Tuning a minibinder against carbonic anhydrase

The target is an amniote carbonic anhydrase, a member of the enzyme family that interconverts carbon dioxide and bicarbonate. Its binding site combines loops rich in proline and leucine with short helical stretches.

Target sequence: MNNLRVFSLPLLGKELRKTTPNQQVMACRSDACAPRSRNDALHPLWKSRLPIPGGARQSPIHIQRKGSVYDPHLKPLKINYDPSRCLHVRNTGYLFQVEFDDSTEESGISGGPLGNHYRLKQFHFHWGAVNDWGSEHSVDNQVYPAELHLVHWNSVQYRSYEEAVMGENGLAVIGVFLKLGAHHRGLQKLVDVLPQIKHKDTQVALDQFDPSCLLPSCPDYWTYSGSLTTPPLTESVTWIIKKKAIEVDQNQLAEFRMLLFSAFGEEEKKMVNNFRPLQPLMNRTVRSSFQKQRNLKQEDKIPNRSS

Starting binder, 65 residues with two helices: KRLTIKEKKEQLKDIEEYLEYFKEYKKENDSDEDDFSEIFEYFLNIIYDGVKKRLEEAEKEEKKK

The two are predicted to dock like this:
């Protein structure tokens, strides 16, 4: 009775099986409906009626600012990336990944909510077919056109990414929202090679790419305990969601949308809407690294009616 | 505080139990869309093979001593 169904797989061997897995809310599948919202645009991967094994710490989640808890002991993140460790970009058939040489400690993160150093493995994005949705996480019911995930693994406790994926405190993922705005010069270096990986299972070299250009300057973040948002959905992730979005322009997002889920010789299917639906928060606390703005902001920032 | 050989073996056992969960679920639940279990099984097997490789390496290093 052990009250615990442990979805992340610590080496202590707790049993997973003894609960019924049928926990997913059945979604309506109307053949007559065109997509009208984010939930109607679900990728077929998420339309399965097979329930996902019951986890108490699944991602993504809706973040409510009012429900988050300021933690003054959260440290600033320490982020150091070595652009010479960037190897290539790969179309996986669900998204594209920019992969890094993780054989040494030069690229990684520490600090923040983390107890040790985590090595950069890869980064990827999730995005929508339209600008009205695409991100995985949401904040106060706002969904962004896209979301960046910088994926790191605990190299102090584990010897490889594969061990870390299944392990307690195995992964740390920084999430960054993308919104429409100014052209992003750093992102353009990546966007320029995407036509070369249009089809599933293709890749192209990309060297000298520094992913720190994709981080907002504001140090503020939320953090919570969650999971990978793609299979195997293991509950090994410390999530770090940056408060401030980065800006990208319409042409840059349009290039993401020109990629294909499909391989050469298959019917072309545009790679869009590659995001997982929101998962219940359950008994988790979302912590903030920053204090909520007080009513003094309203008093100090008397509405400015100028242009 | 890296994983010991025993802990790697337990991790493999945990992955095996997770794979068995999906096999049993498929037998108990008749669904038109089995792709989801197959996708999970695919990725779990990749992870299993990676951990198994690391275990074999650690066992060889211990025998050399």

At the start, the binder's first helix and the loop before it run past target residues Y158, R159, E163, M166 and P53. Its second helix reaches from target L45 and L50, across P231 and P232, to E162 and E163. All structures here are computed, and the binding outcomes are predictions drawn from them, not measurements.

Each trial makes swaps in the reference, meaning the best binder so far. Residues belong to the binder unless marked as the target's.

1. Following F43E+I47L, how does the binder compare with the starting design? In the second helix, F43 rests on target P231, and I47 on target E162, V165 and M166. The variant is predicted to bind far better and becomes the reference. In a shifted pose, E43 still meets target P231, while L47 keeps the old contacts and adds target P232. L3 also gains target E163, and V51 target E162. Leucine's shape may suit this largely nonpolar patch better, though neither swap is tested alone.

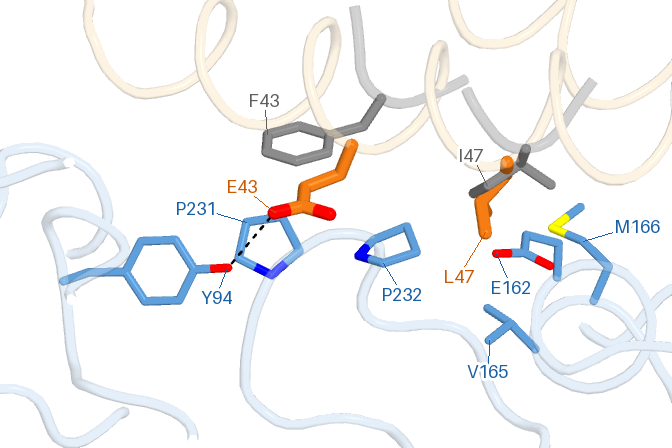
I47L and F43E near target Y94, E162, V165, M166, P231 and P232, with old side chains gray, new ones orange and target residues blue. Each close-up shows one of several predicted models, with close polar atoms joined by dashes; a bond that most other predictions lack is treated as absent in the text.

2. Would I46K+V51I compromise the binder's hold? I46 only grazes target E162, while V51 lies against target E162 and E163. That is unlikely: the hold is predicted to tighten, and both swaps carry forward. K46 remains marginal, but I51 extends to target M166. Its extra carbon plausibly improves nonpolar packing, and the gain comes even though R2 loses a hydrogen bond to the backbone of target S155.

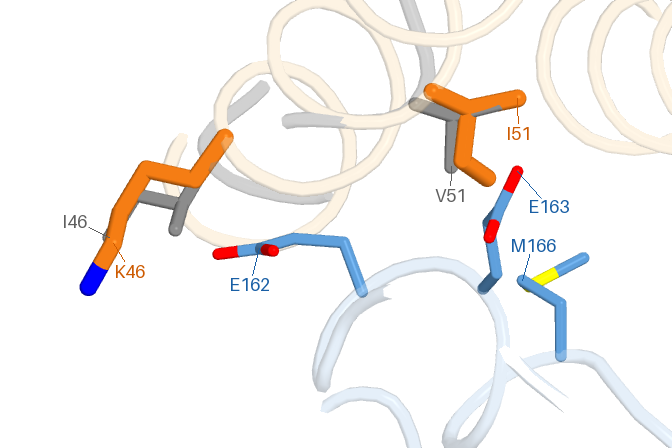
V51I and I46K beside target E162, E163 and M166.

3. Is the E33Q+F40G variant a poorer binder than the reference? Loop residue E33 brushes target S48, and F40 covers target P231, P232 and L233. Yes, it is predicted to be far poorer, and it is set aside. Q33 skims target P44, and G40 scarcely reaches target P231. As the pose shifts, L44 gains target P232, but I39 and E43 leave target P231 and R54 leaves target S160. Glycine is the likelier cause, since it removes a broad ring and can destabilize a helix.

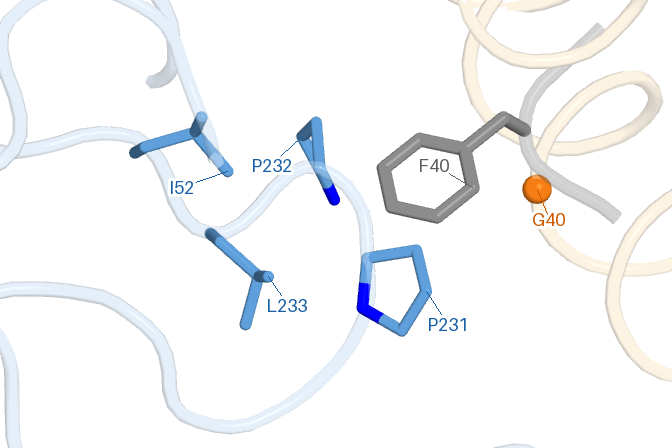
F40G with target I52, P231, P232 and L233.

4. Is I39Y+I51N bad news for binding? I39 touches target P231, and I51 meets target E162, E163 and M166. Yes, predicted binding weakens, so the reference stands. In an altered pose, Y39 adds target T92 and Y94, Y18 hydrogen-bonds to the backbone of target P51, and F36 loses target S48. N51 hydrogen-bonds to the backbone of target E162 but gives up target E163 and M166. The new bonds may not repay the lost packing.

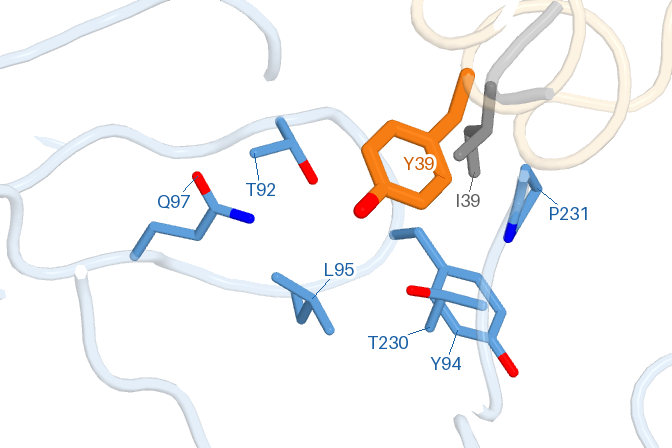
I39Y, with the old binder laid onto the new pose, near target T92, Y94, L95, Q97, T230 and P231.

5. Does the K1S+E7L+K46N variant hold the target more tightly? The old contacts are all faint: K1 with target Q157, E7 with target N2 and L4, and K46 with target E162. Seemingly not; its predicted grip is far looser, and the swaps are dropped. No reliable bound arrangement emerges, which such light contacts do not explain.

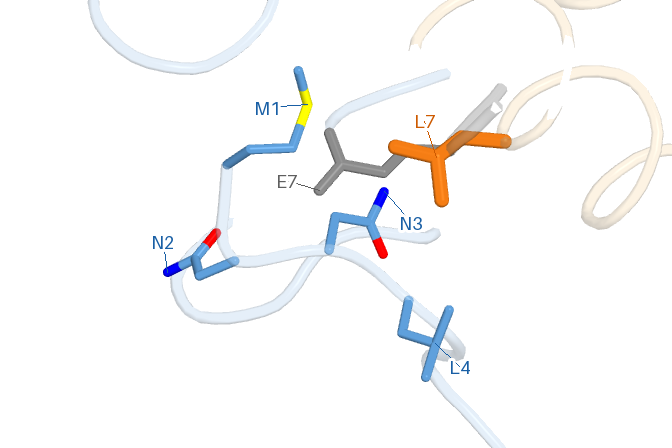
E7L beside target M1, N2, N3 and L4.

6. After K1I+E43H+I51V, how does binding compare with the reference? K1 grazes target Q157, E43 rests on target P231, and I51 spans target E162, E163 and M166. The variant is predicted to bind worse and is not kept. I1 has no lasting contact, H43 stays on target P231, and V51 retains only target E163. This fits the idea from trial 2 that isoleucine's reach helps, although the other swaps may contribute.

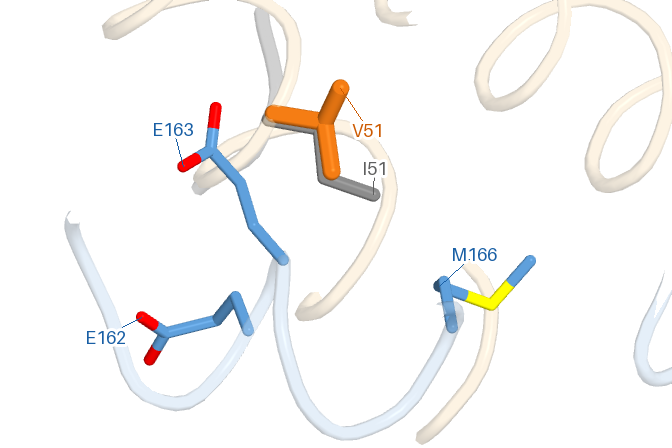
I51V with target E162, E163 and M166.

7. Would E10R+D14G weaken the binder's hold? In the first helix, E10 hydrogen-bonds to target N2, and D14 forms a salt bridge with target R5. Yes, the computed hold weakens, and the reference stays. R10 now leans on target L4, while G14 has no stable partner. Lost polar contacts could be responsible, as could the flexibility that glycine brings to a helix.

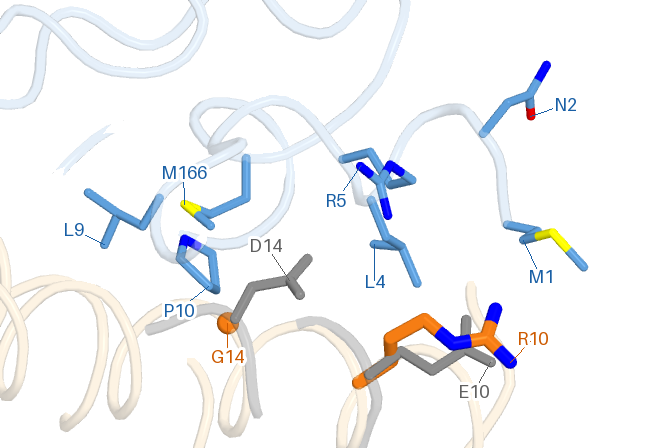
E10R and D14G near target M1, N2, L4, R5, L9, P10 and M166.

8. Does E10P+E43V make a poorer binder? E10 supplies the hydrogen bond to target N2, and E43 lies on target P231. Yes, the prediction is far poorer, and both swaps are discarded. The variant cannot be placed on the target with confidence. Proline lacks the backbone hydrogen that a helix needs, and valine is a weak helix former, so a disturbed fold is a reasonable guess.

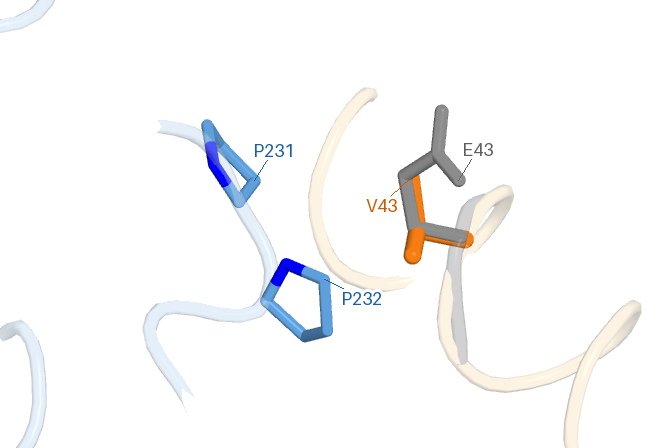
E43V, with the variant laid onto the earlier design's pose, beside target P231 and P232.

9. Does Y21G+F36L+F40L spell trouble for binding? Y21 touches target P53 and hydrogen-bonds to the backbone of target P51. F36 meets target L45, S48 and L50, and F40 covers target P231, P232 and L233. Yes, modeled binding is worse, leaving the reference in place. G21 loses steady contact, L36 trades target L50 for I52, and L40 no longer reaches target L233. R2 also loses a hydrogen bond to the backbone of target Y158. Smaller residues probably cover these loops less fully than rings do.

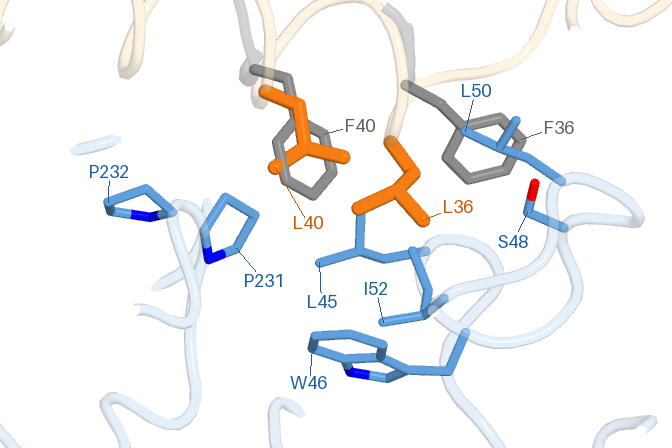
F36L and F40L among target L45, W46, S48, L50, I52, P231 and P232.

10. Does F36Y+L47R give a tighter grip? F36 sits against target L45, S48 and L50, and L47 against target E162, V165 and M166. Apparently not; binding is predicted to be far weaker, and the variant is dropped. There is no trustworthy pose from which to read new contacts. Arginine may place a charge against nonpolar side chains, and tyrosine's hydroxyl may be costly to bury.

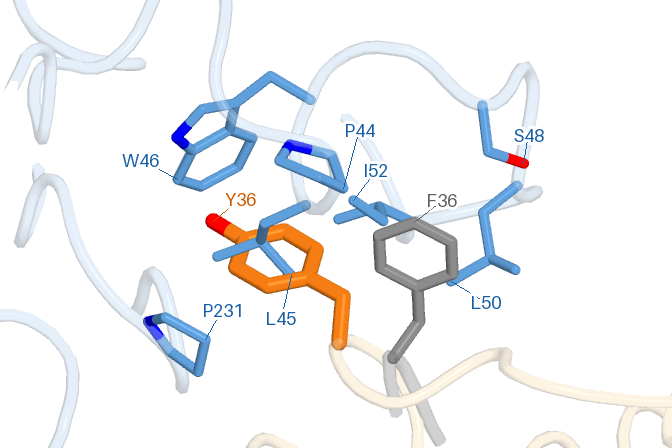
F36Y, with the variant laid onto the earlier design's pose, near target P44, L45, W46, S48, L50, I52 and P231.

11. How does K8H+Q11S+R54A compare with the reference? The old residues converge on target E163: K8 forms a salt bridge, Q11 hydrogen-bonds to its backbone, and R54 lies against it. Q11 also touches target M166, and R54 target S160. The variant is predicted to bind worse and is not adopted. H8 hydrogen-bonds to target E163 and A54 still touches it, but S11 only skims target R5 and M166. The pose moves, pairing E61 with target R159 in a salt bridge. Shorter, less positive side chains probably complement this acidic spot less well.

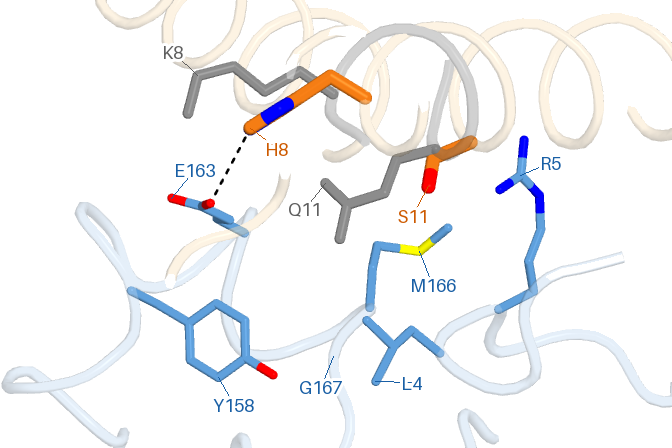
Q11S and K8H with target L4, R5, Y158, E163, M166 and G167.

12. Would D14E+Y18K+Y25E compromise the hold? D14 has its salt bridge with target R5, Y18 touches target L12 and P53, and Y25 rests on target L50 and P51. Probably not; the predicted hold is about the same, and the reference is unchanged. E14 moves to target M166, K18 has no steady partner, and E25 keeps target L50. The salt bridge and both rings seem dispensable here, which points toward glycine or E10R as the cause in trial 7.

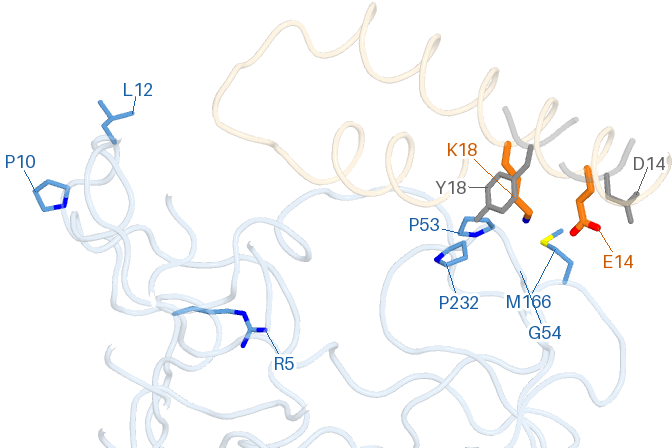
Y18K and D14E near target R5, P10, L12, P53, G54, M166 and P232.

13. Is the E7D+Y25F variant a poorer binder? E7 brushes target N2 and L4, while Y25 lies on target L50 and P51. No, it is predicted to be roughly equivalent, and the reference stays. D7 settles against target L4, and F25 preserves the tyrosine's contacts, suggesting that the hydroxyl adds little.

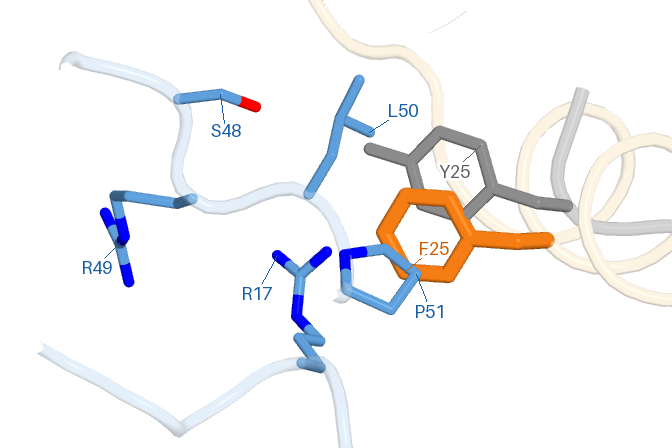
Y25F beside target R17, S48, R49, L50 and P51.

14. Is R2F+E33D+D35E bad news for binding? R2 hydrogen-bonds to the backbone of target Y158 and lies against the similarly charged target R159. E33 grazes target S48, and D35 has no regular contact. No, it is good news: predicted binding improves, and this variant becomes the reference. F2 lies along target Q157, Y158 and R159, while D33 has no steady partner and E35 just reaches target P44. Replacing charge repulsion with a neutral ring is the likeliest benefit, though R2F is not tested alone.

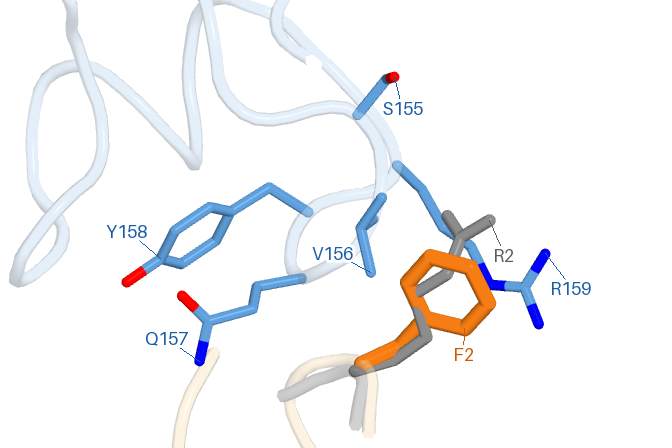
R2F with target S155, V156, Q157, Y158 and R159.

15. Does the Y18W+Y21N+L47Y variant hold on more tightly? In the new reference, Y18 touches target L9, Y21 target L50, and L47 target E162, V165, M166 and P232. Seemingly not; the modeled grip loosens, and the swaps are left behind. With the pose shifted, W18 adds target P232 and T234, Y47 adds target Y161, and K46 moves away from target R90. N21 only brushes target K14 and R17. Bulkier rings may displace the binder, or losing Y21 may outweigh the added contacts.

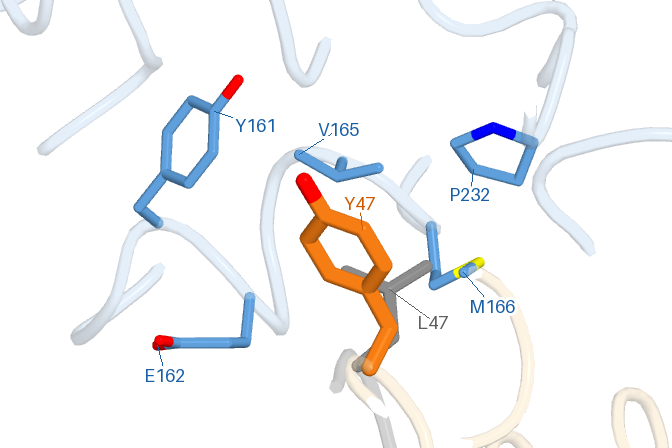
L47Y among target Y161, E162, V165, M166 and P232.

16. Following K1M+Y25E, how does the binder compare with the reference? K1 lightly touches target V156 and Q157, and Y25 rests on target L50. It is predicted to bind comparably, so neither swap is kept. M1 stays peripheral, while E25 meets target P51 and forms a salt bridge with target R17. Y18 and L44 gain target F7, but F22 and F36 lose target L50. These gains and losses may cancel.

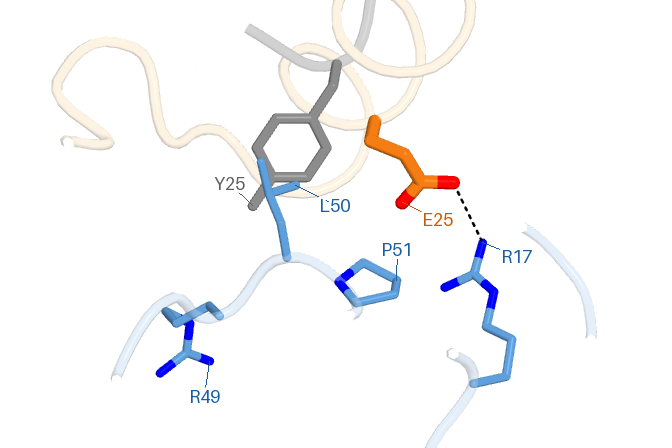
Y25E near target R17, R49, L50 and P51.

The best design overall comes from trial 14 and carries R2F+E33D+D35E+F43E+I46K+I47L+V51I. It is predicted to bind far better than the start, with a confidently modeled interface.

Final sequence: KFLTIKEKKEQLKDIEEYLEYFKEYKKENDSDDDEFSEIFEYELNKLYDGIKKRLEEAEKEEKKK

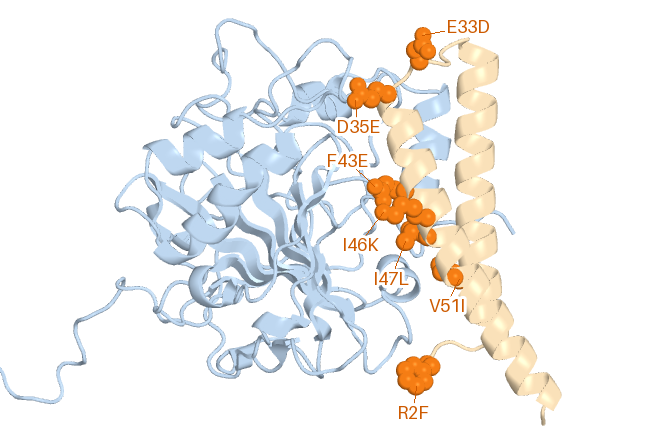
The whole final complex, with the target pale blue, the binder pale orange and side chains that differ from the start as orange spheres.

Because swaps come in groups, the preferences at single positions are inferences. The predictions favor a nonpolar face on the second helix: phenylalanine at 36 against target L45 and L50, phenylalanine at 40 over target P231 to L233, leucine at 47 against target V165 and M166, and isoleucine at 51 beside target E162 and E163. Position 43 needs no ring, as glutamate also rests on target P231.

Around target E163, they favor the long polar side chains of K8, Q11 and R54. Beside target R159, a neutral ring at position 2 appears preferable to arginine. Position 25 accepts tyrosine, phenylalanine or glutamate, whereas both variants that replace Y21 fare worse.

The predictions discourage glycine or proline within the helices, smaller residues at 40 and 51, and arginine or tyrosine at 47. They also warn against giving up existing nonpolar packing for an extra hydrogen bond or salt bridge.